The target is a DUF3024 domain-containing protein from Intrasporangiaceae: MGGRSVTVCETRAPWNGEGSWTHQPIAQLRYQPDEGRWTLHWADRNSRWHEYHEGGIFTGSAAELLAELEEDPTSIFWG

The starting binder is a nanobody, numbered sequentially along its chain: QVQLQESGGGLVQAGGSLRLSCAASGSTSHIIAMGWYRQAPGKLRELVAAIYSDGRIRYADSVKGRFTISRDNAKNTVYLQMNSLKAEDTAVYYCNARDLDDNTLYIYWGQGTQVTVSS

The nanobody's CDR3 runs alongside a target strand, pairing backbone to backbone with T7, C9 and T11. Next door, a target helix presents A67, E70 and E71 to CDR2 and nearby binder residues, and a target loop contributes W78.

Nothing here has been made or tested, so structures and binding outcomes alike are predictions. Each trial makes a swap or two in the best design so far, which we'll call the template.

We begin in CDR3, where L105 and I107 both pair with the target strand and lean on its V8, and I107 also touches C9 and W78. What's the verdict on L105I together with I107V?

Prediction: Favorable, with stronger binding. The backbone pairing survives. I105 reaches the target's V6 and L66 as well as V8, while the smaller V107 still rests on W78. Isoleucine and valine both suit extended strands, but we can't tell which swap deserves the credit. Both enter the template.

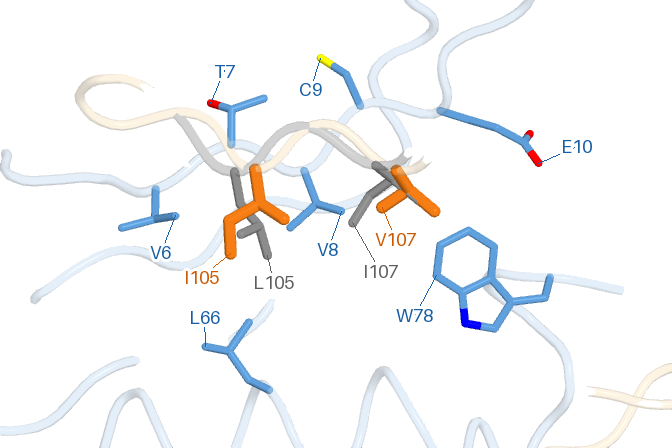
L105I and I107V near the target's V6, V8, L66 and W78, with old side chains in gray, new ones in orange and target residues in blue. The close-ups each come from a single predicted structure, whose polar contacts are dashed; the text follows the consensus of the predictions, so the two can differ.

R98, also in CDR3, lies against the target's E70 and forms a salt bridge with it. Does R98Y bind worse than the template?

Prediction: No, it binds better. Y98 packs against both E70 and L66 of the target, while a few contacts shift elsewhere. Covering this partly greasy patch with a ring seems to be worth more than the charge pair. Y98 stays.

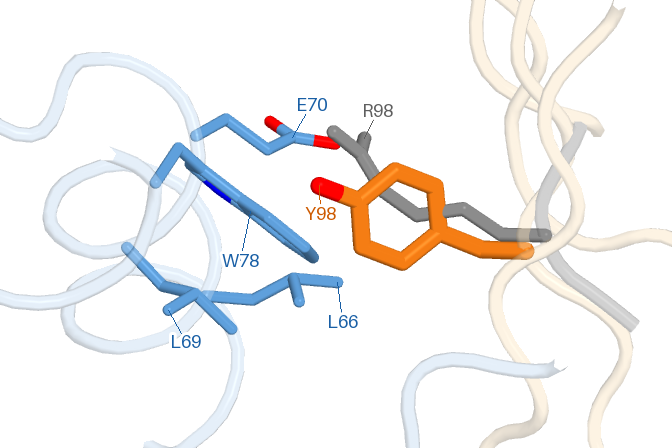
R98Y beside the target's L66, L69, E70 and W78.

The binder's Y108 rests on the target's T11 and W21. How does Y108L change binding?

Prediction: It erodes binding. Leucine keeps T11 but loses W21, probably because it lacks the reach and flat face of an aromatic ring. We keep Y108.

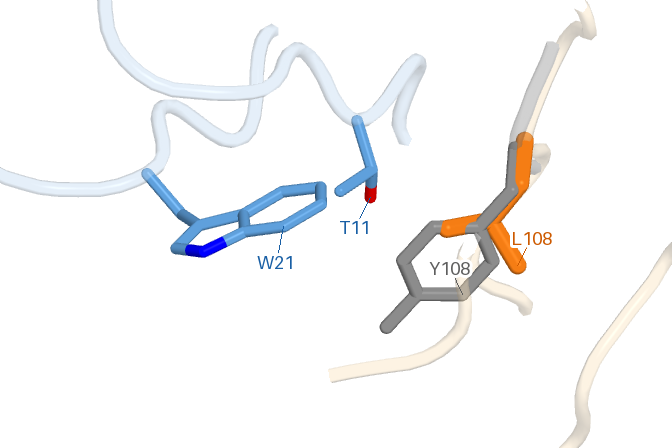
Y108L with the target's T11 and W21.

T104 in CDR3 touches C9 on the target strand. Would T104V make the complex more or less stable?

Prediction: About equally stable. Valine has much the same shape and also touches C9, so the threonine hydroxyl appears to matter little. The template is unchanged.

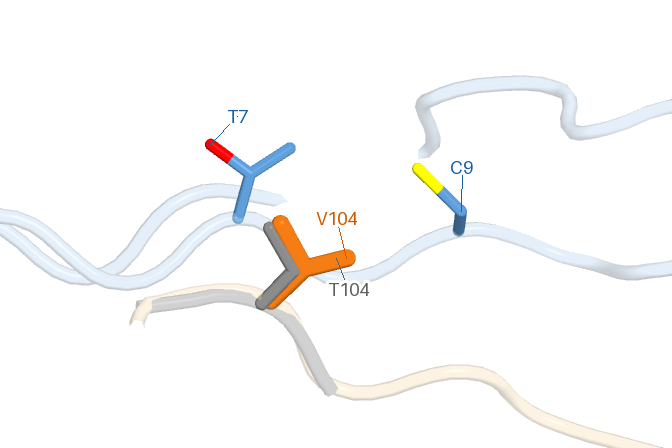
T104V next to the target's T7 and C9.

The binder's N103 hydrogen-bonds to the target's R4, and its backbone pairs with T7. If we make N103D, do we lose affinity?

Prediction: No, affinity holds about level. Aspartate keeps the backbone pairing and forms a salt bridge with R4. That brings no clear gain, perhaps because water competes for charges near the edge of the site. N103 stays.

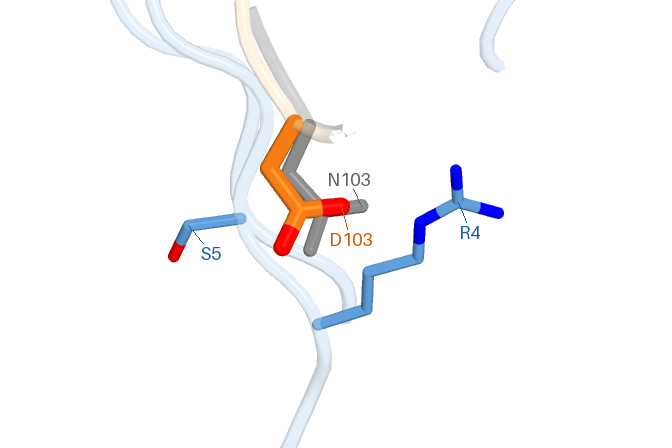
N103D near the target's R4 and S5.

N103F puts a ring in place of that same amide contact with the target's R4. Which binds more tightly, this variant or the template?

Prediction: Neither, as they look equivalent. F103 lies against R4 and still pairs with T7, and the binder's L44 picks up the target's S75. With amide, acid and ring all alike, the backbone is probably what counts at 103. We leave the template alone.

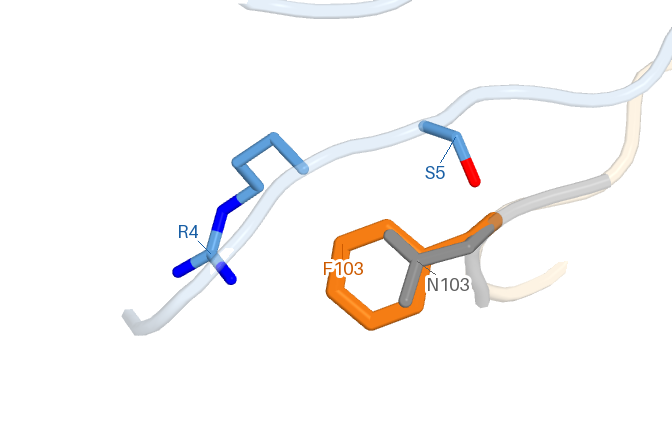
N103F near the target's R4 and S5.

Back to the binder's Y98, which covers the target's L66 and E70. What's the verdict on Y98D?

Prediction: Unfavorable, with much weaker binding. The ring's packing is gone, and a negative charge now sits close to E70. Lost cover and repulsion likely add up. Y98 remains.

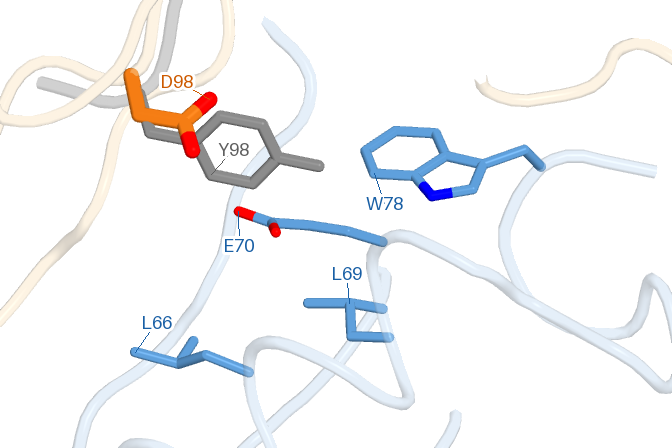
Y98D among the target's L66, L69, E70 and W78.

I105 in CDR3 pairs with the target strand and nestles against its V6 and V8. Is I105W a worse binder than the template?

Prediction: Yes, it's worse. Tryptophan keeps those contacts and reaches the target's L29 and L66 too, so the contacts alone don't explain the loss. The bulky ring may fit only with strain. We hold on to I105.

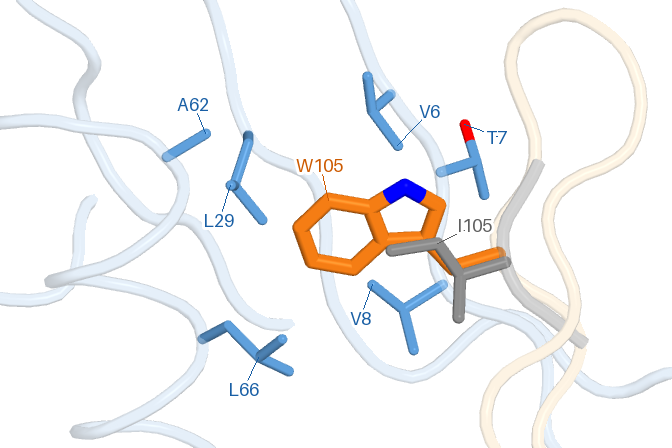
I105W with the target's V6, V8, L29 and L66.

We return to the binder's T104, resting on the target's C9. What does T104I do to binding?

Prediction: It leaves binding about as it is. Isoleucine only grazes T7 and C9, so its extra hydrophobic surface seems to find little to bury. T104 stays.

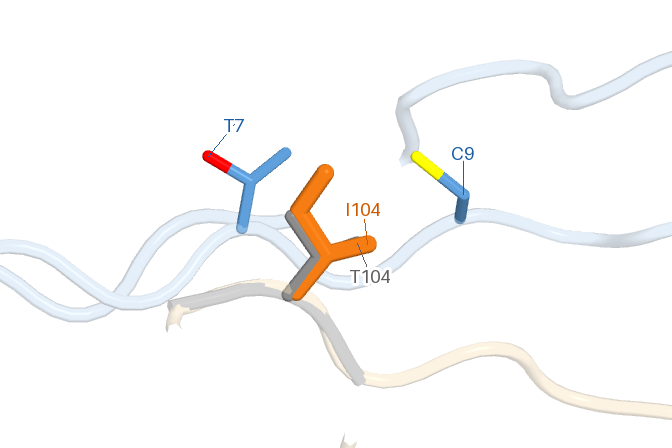
T104I alongside the target's T7 and C9.

A50 in CDR2 has no lasting contact with the target. With A50S, is the complex more or less stable?

Prediction: More stable. Serine hydrogen-bonds to the target's E70, and the framework residue Y37 now packs against the target's W78, though the bond from N103 to the target's R4 drops out. The likely benefit is a hydroxyl that satisfies the carboxylate while adding little bulk. S50 joins the template.

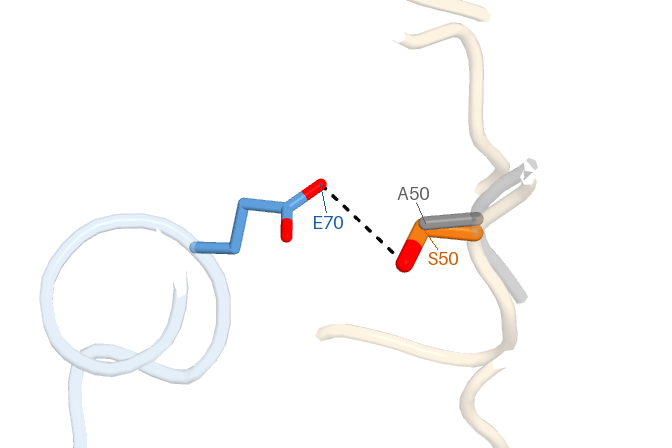
A50S and the target's E70.

With S50 in place, the binder's T104 still touches the target's C9. Does T104V cost affinity in this setting?

Prediction: No, affinity is kept. Valine just brushes T7 and C9, which again suggests that this side chain contributes little. We don't carry it forward.

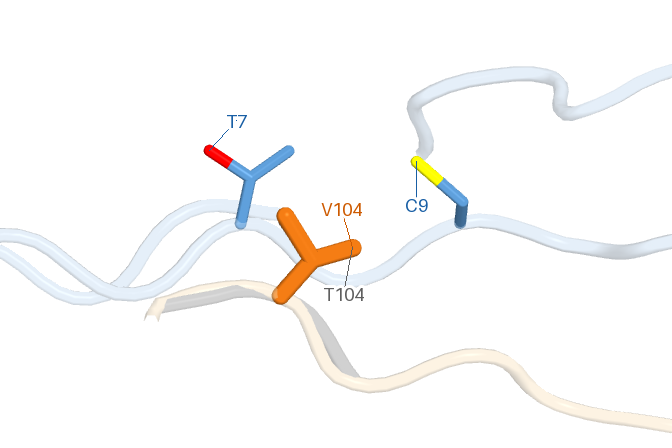
T104V by the target's T7 and C9.

The binder's N103 now holds the target only through its backbone pairing with T7. Between N103D and the template, which binds more tightly?

Prediction: They come out about even. The salt bridge to the target's R4 appears again, with no clear benefit. A contact that looks attractive may only repay the cost of taking its partners out of water. N103 stays.

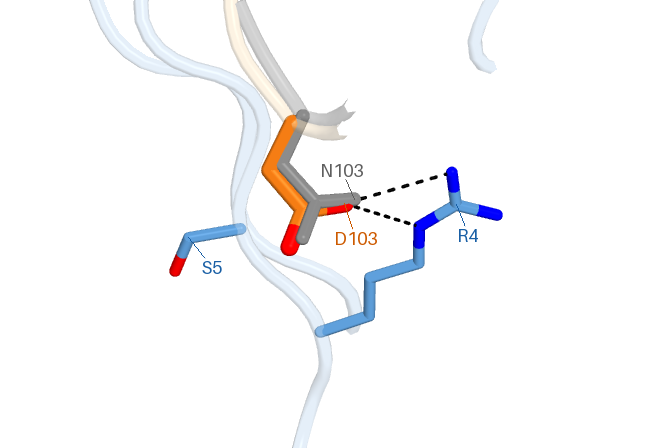
N103D with the target's R4 and S5.

Y98F takes the hydroxyl off the binder ring that lies on the target's L66 and E70. What's the verdict?

Prediction: Indifferent, with no real change. Phenylalanine keeps E70 and trades L66 for the target's W78. In this template, the ring appears to do most of the work. We keep the tyrosine.

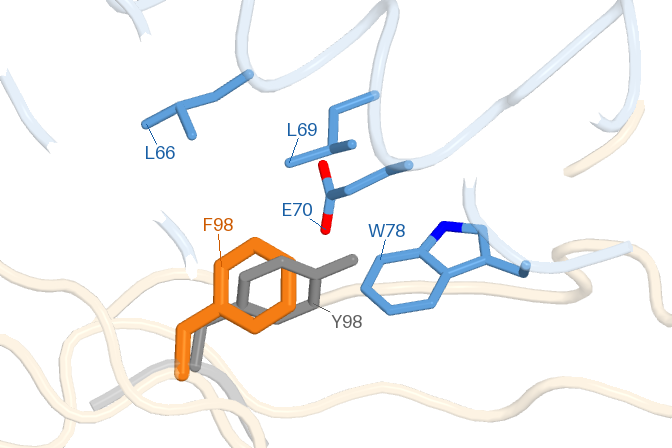
Y98F amid the target's L66, L69, E70 and W78.

Y106 in CDR3 packs against the target's H23. Does Y106T bind worse than the template?

Prediction: Yes, worse. Threonine loses H23 and only skims the target's C9 and T11. It suits a strand, but is probably too short to stand in for the ring. Y106 stays.

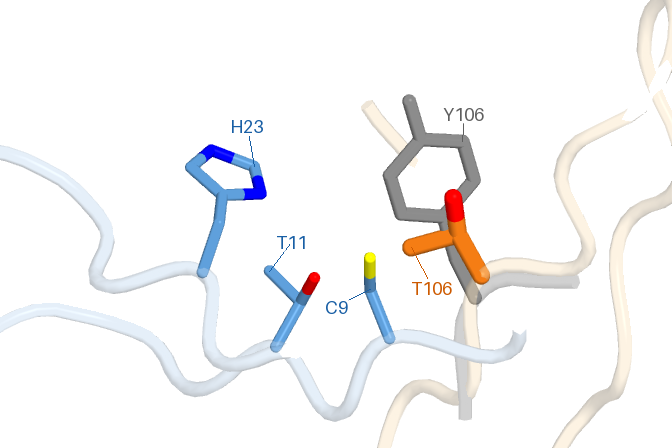
Y106T near the target's C9, T11 and H23.

The binder's T104 touches the target's C9, while V107 pairs with the strand and rests on W78. How does combining T104R with V107I change binding?

Prediction: It weakens binding. R104 makes only glancing contact with the target's V6, T7 and C9, while I107 adds packing on V8. Arginine may sit poorly here, or isoleucine may crowd its neighbors, but neither is tried alone and the contacts don't settle it. Both swaps are dropped.

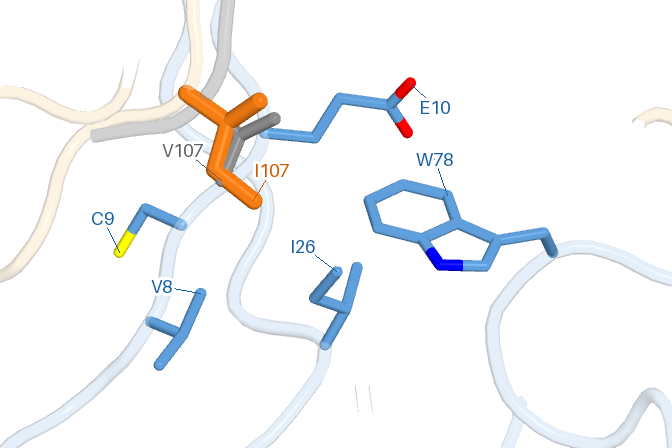
V107I with the target's V8, C9 and W78.

Y98N replaces the binder's ring over the target's L66 and E70 with a small, neutral amide. Is the complex more or less stable?

Prediction: Less stable. N98 finds no lasting partner, and the binder's Y37 loses touch with the target's W78. Since asparagine is uncharged, lost packing looks costly in itself, and repulsion may explain why aspartate fares so much worse than its template. Y98 remains.

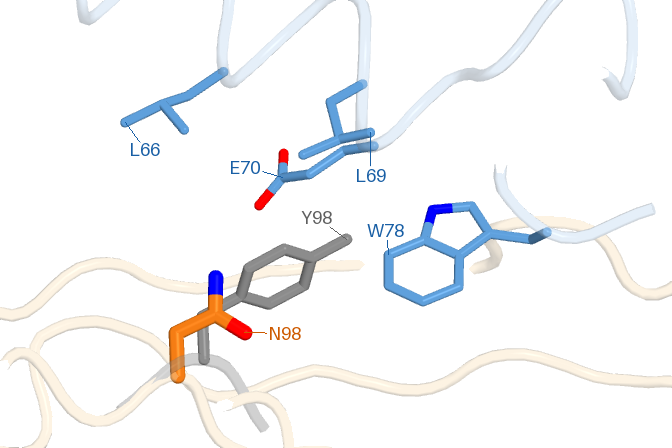
Y98N facing the target's L66, L69, E70 and W78.

Y106V puts a compact hydrophobic side chain where the binder's tyrosine meets the target's H23. Do we lose affinity?

Prediction: Yes, affinity falls. Valine makes only faint contact with the target's C9, T11 and H23. Both a polar and a nonpolar short residue fall behind here, which points to the ring's size and reach. We keep Y106.

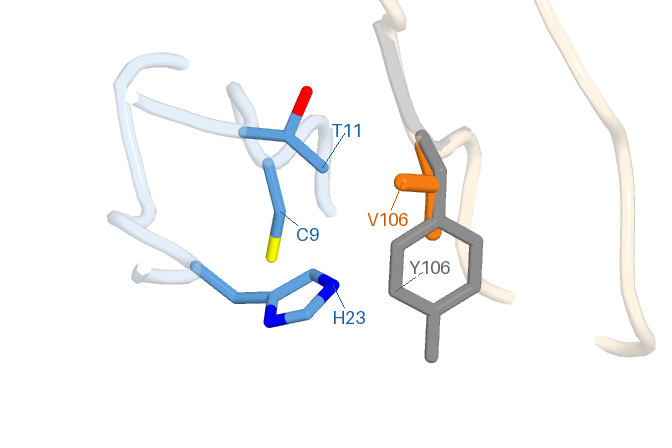
Y106V beside the target's C9, T11 and H23.

Y52 in CDR2 packs against the target's L66 and E70 and hydrogen-bonds to E70. Which binds more tightly, Y52E or the template?

Prediction: The Y52E variant. This is a surprise, since glutamate gives up those contacts and sits near the like-charged E70, and the binder's R58 loses its salt bridge to the target's E71. Meanwhile, Y98 gains a hydrogen bond to the target's W78. Removing one ring may let the other settle in, but the contacts don't really explain the gain. E52 goes into the template.

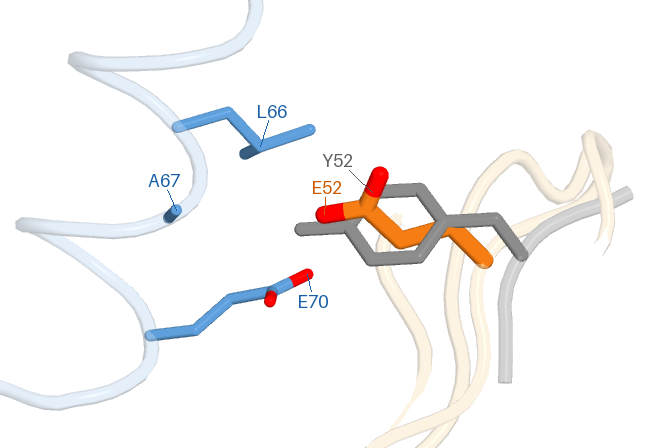
Y52E near the target's L66, A67 and E70.

The binder's Y98 now packs against the target's L66, L69, E70 and W78 and hydrogen-bonds to W78, while T104 just grazes T7 and C9. What's the verdict on Y98F plus T104I?

Prediction: Unfavorable, with weaker binding. F98 keeps the packing but loses the hydrogen bond, and I104 settles against C9. Each swap is neutral alone in an earlier template, where Y98 lacks that bond. The missing hydroxyl is therefore a plausible cause, though the pair doesn't isolate it. Neither swap is kept.

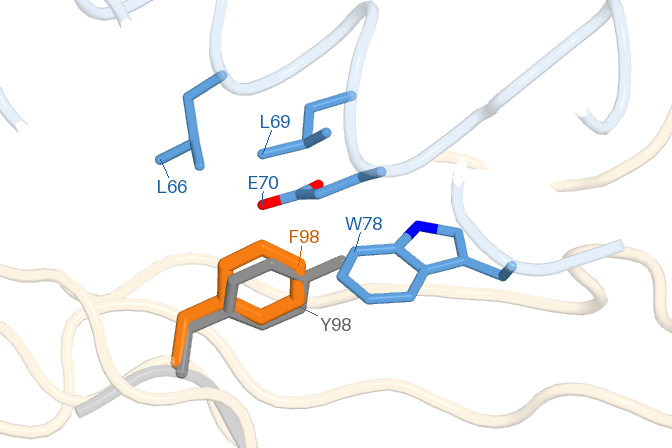
Y98F against the target's L66, L69, E70 and W78.

The best design overall carries A50S, Y52E, R98Y, L105I and I107V. It is predicted to bind far better than the starting nanobody, and its modelled interface is a confident one.

Its sequence is: QVQLQESGGGLVQAGGSLRLSCAASGSTSHIIAMGWYRQAPGKLRELVASIESDGRIRYADSVKGRFTISRDNAKNTVYLQMNSLKAEDTAVYYCNAYDLDDNTIYVYWGQGTQVTVSS

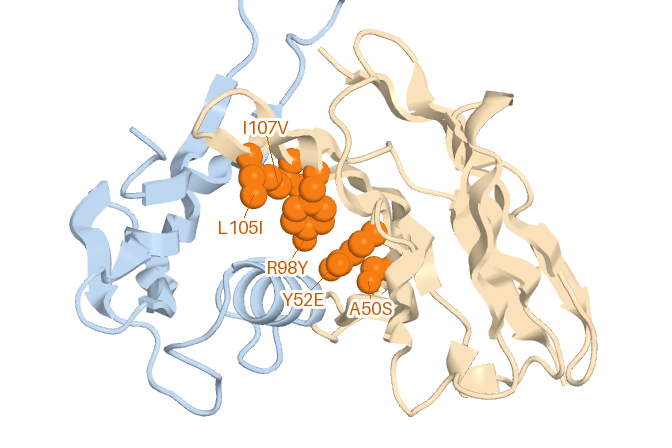
The final complex, with the target in pale blue, the binder in pale orange and side chains that differ from the start as orange spheres.

So what does this target want? The predictions favor a CDR3 that pairs with the target's T7, C9 and T11 through the backbone of binder positions 103, 105 and 107. Modest, branched hydrophobic side chains suit 105 and 107, with isoleucine on the target's V6 and V8 and valine on W78. Tyrosines at 106 and 108 reach the target's H23 and W21. Positions 103 and 104 accept every single swap tried, without gaining from any.

At the helix, the predictions favor an aromatic ring at binder position 98, preferably tyrosine, covering the target's L66, L69, E70 and W78, and a serine at 50 to hydrogen-bond with E70. The framework residues Y37 and W109 add packing around the target's W78. Glutamate is favored over tyrosine at 52, but for unclear reasons, so it is no general case for putting acids near E70.

The models argue against small polar residues at 98, above all aspartate, and against tryptophan at 105, short side chains at 106, leucine at 108, and T104R combined with V107I.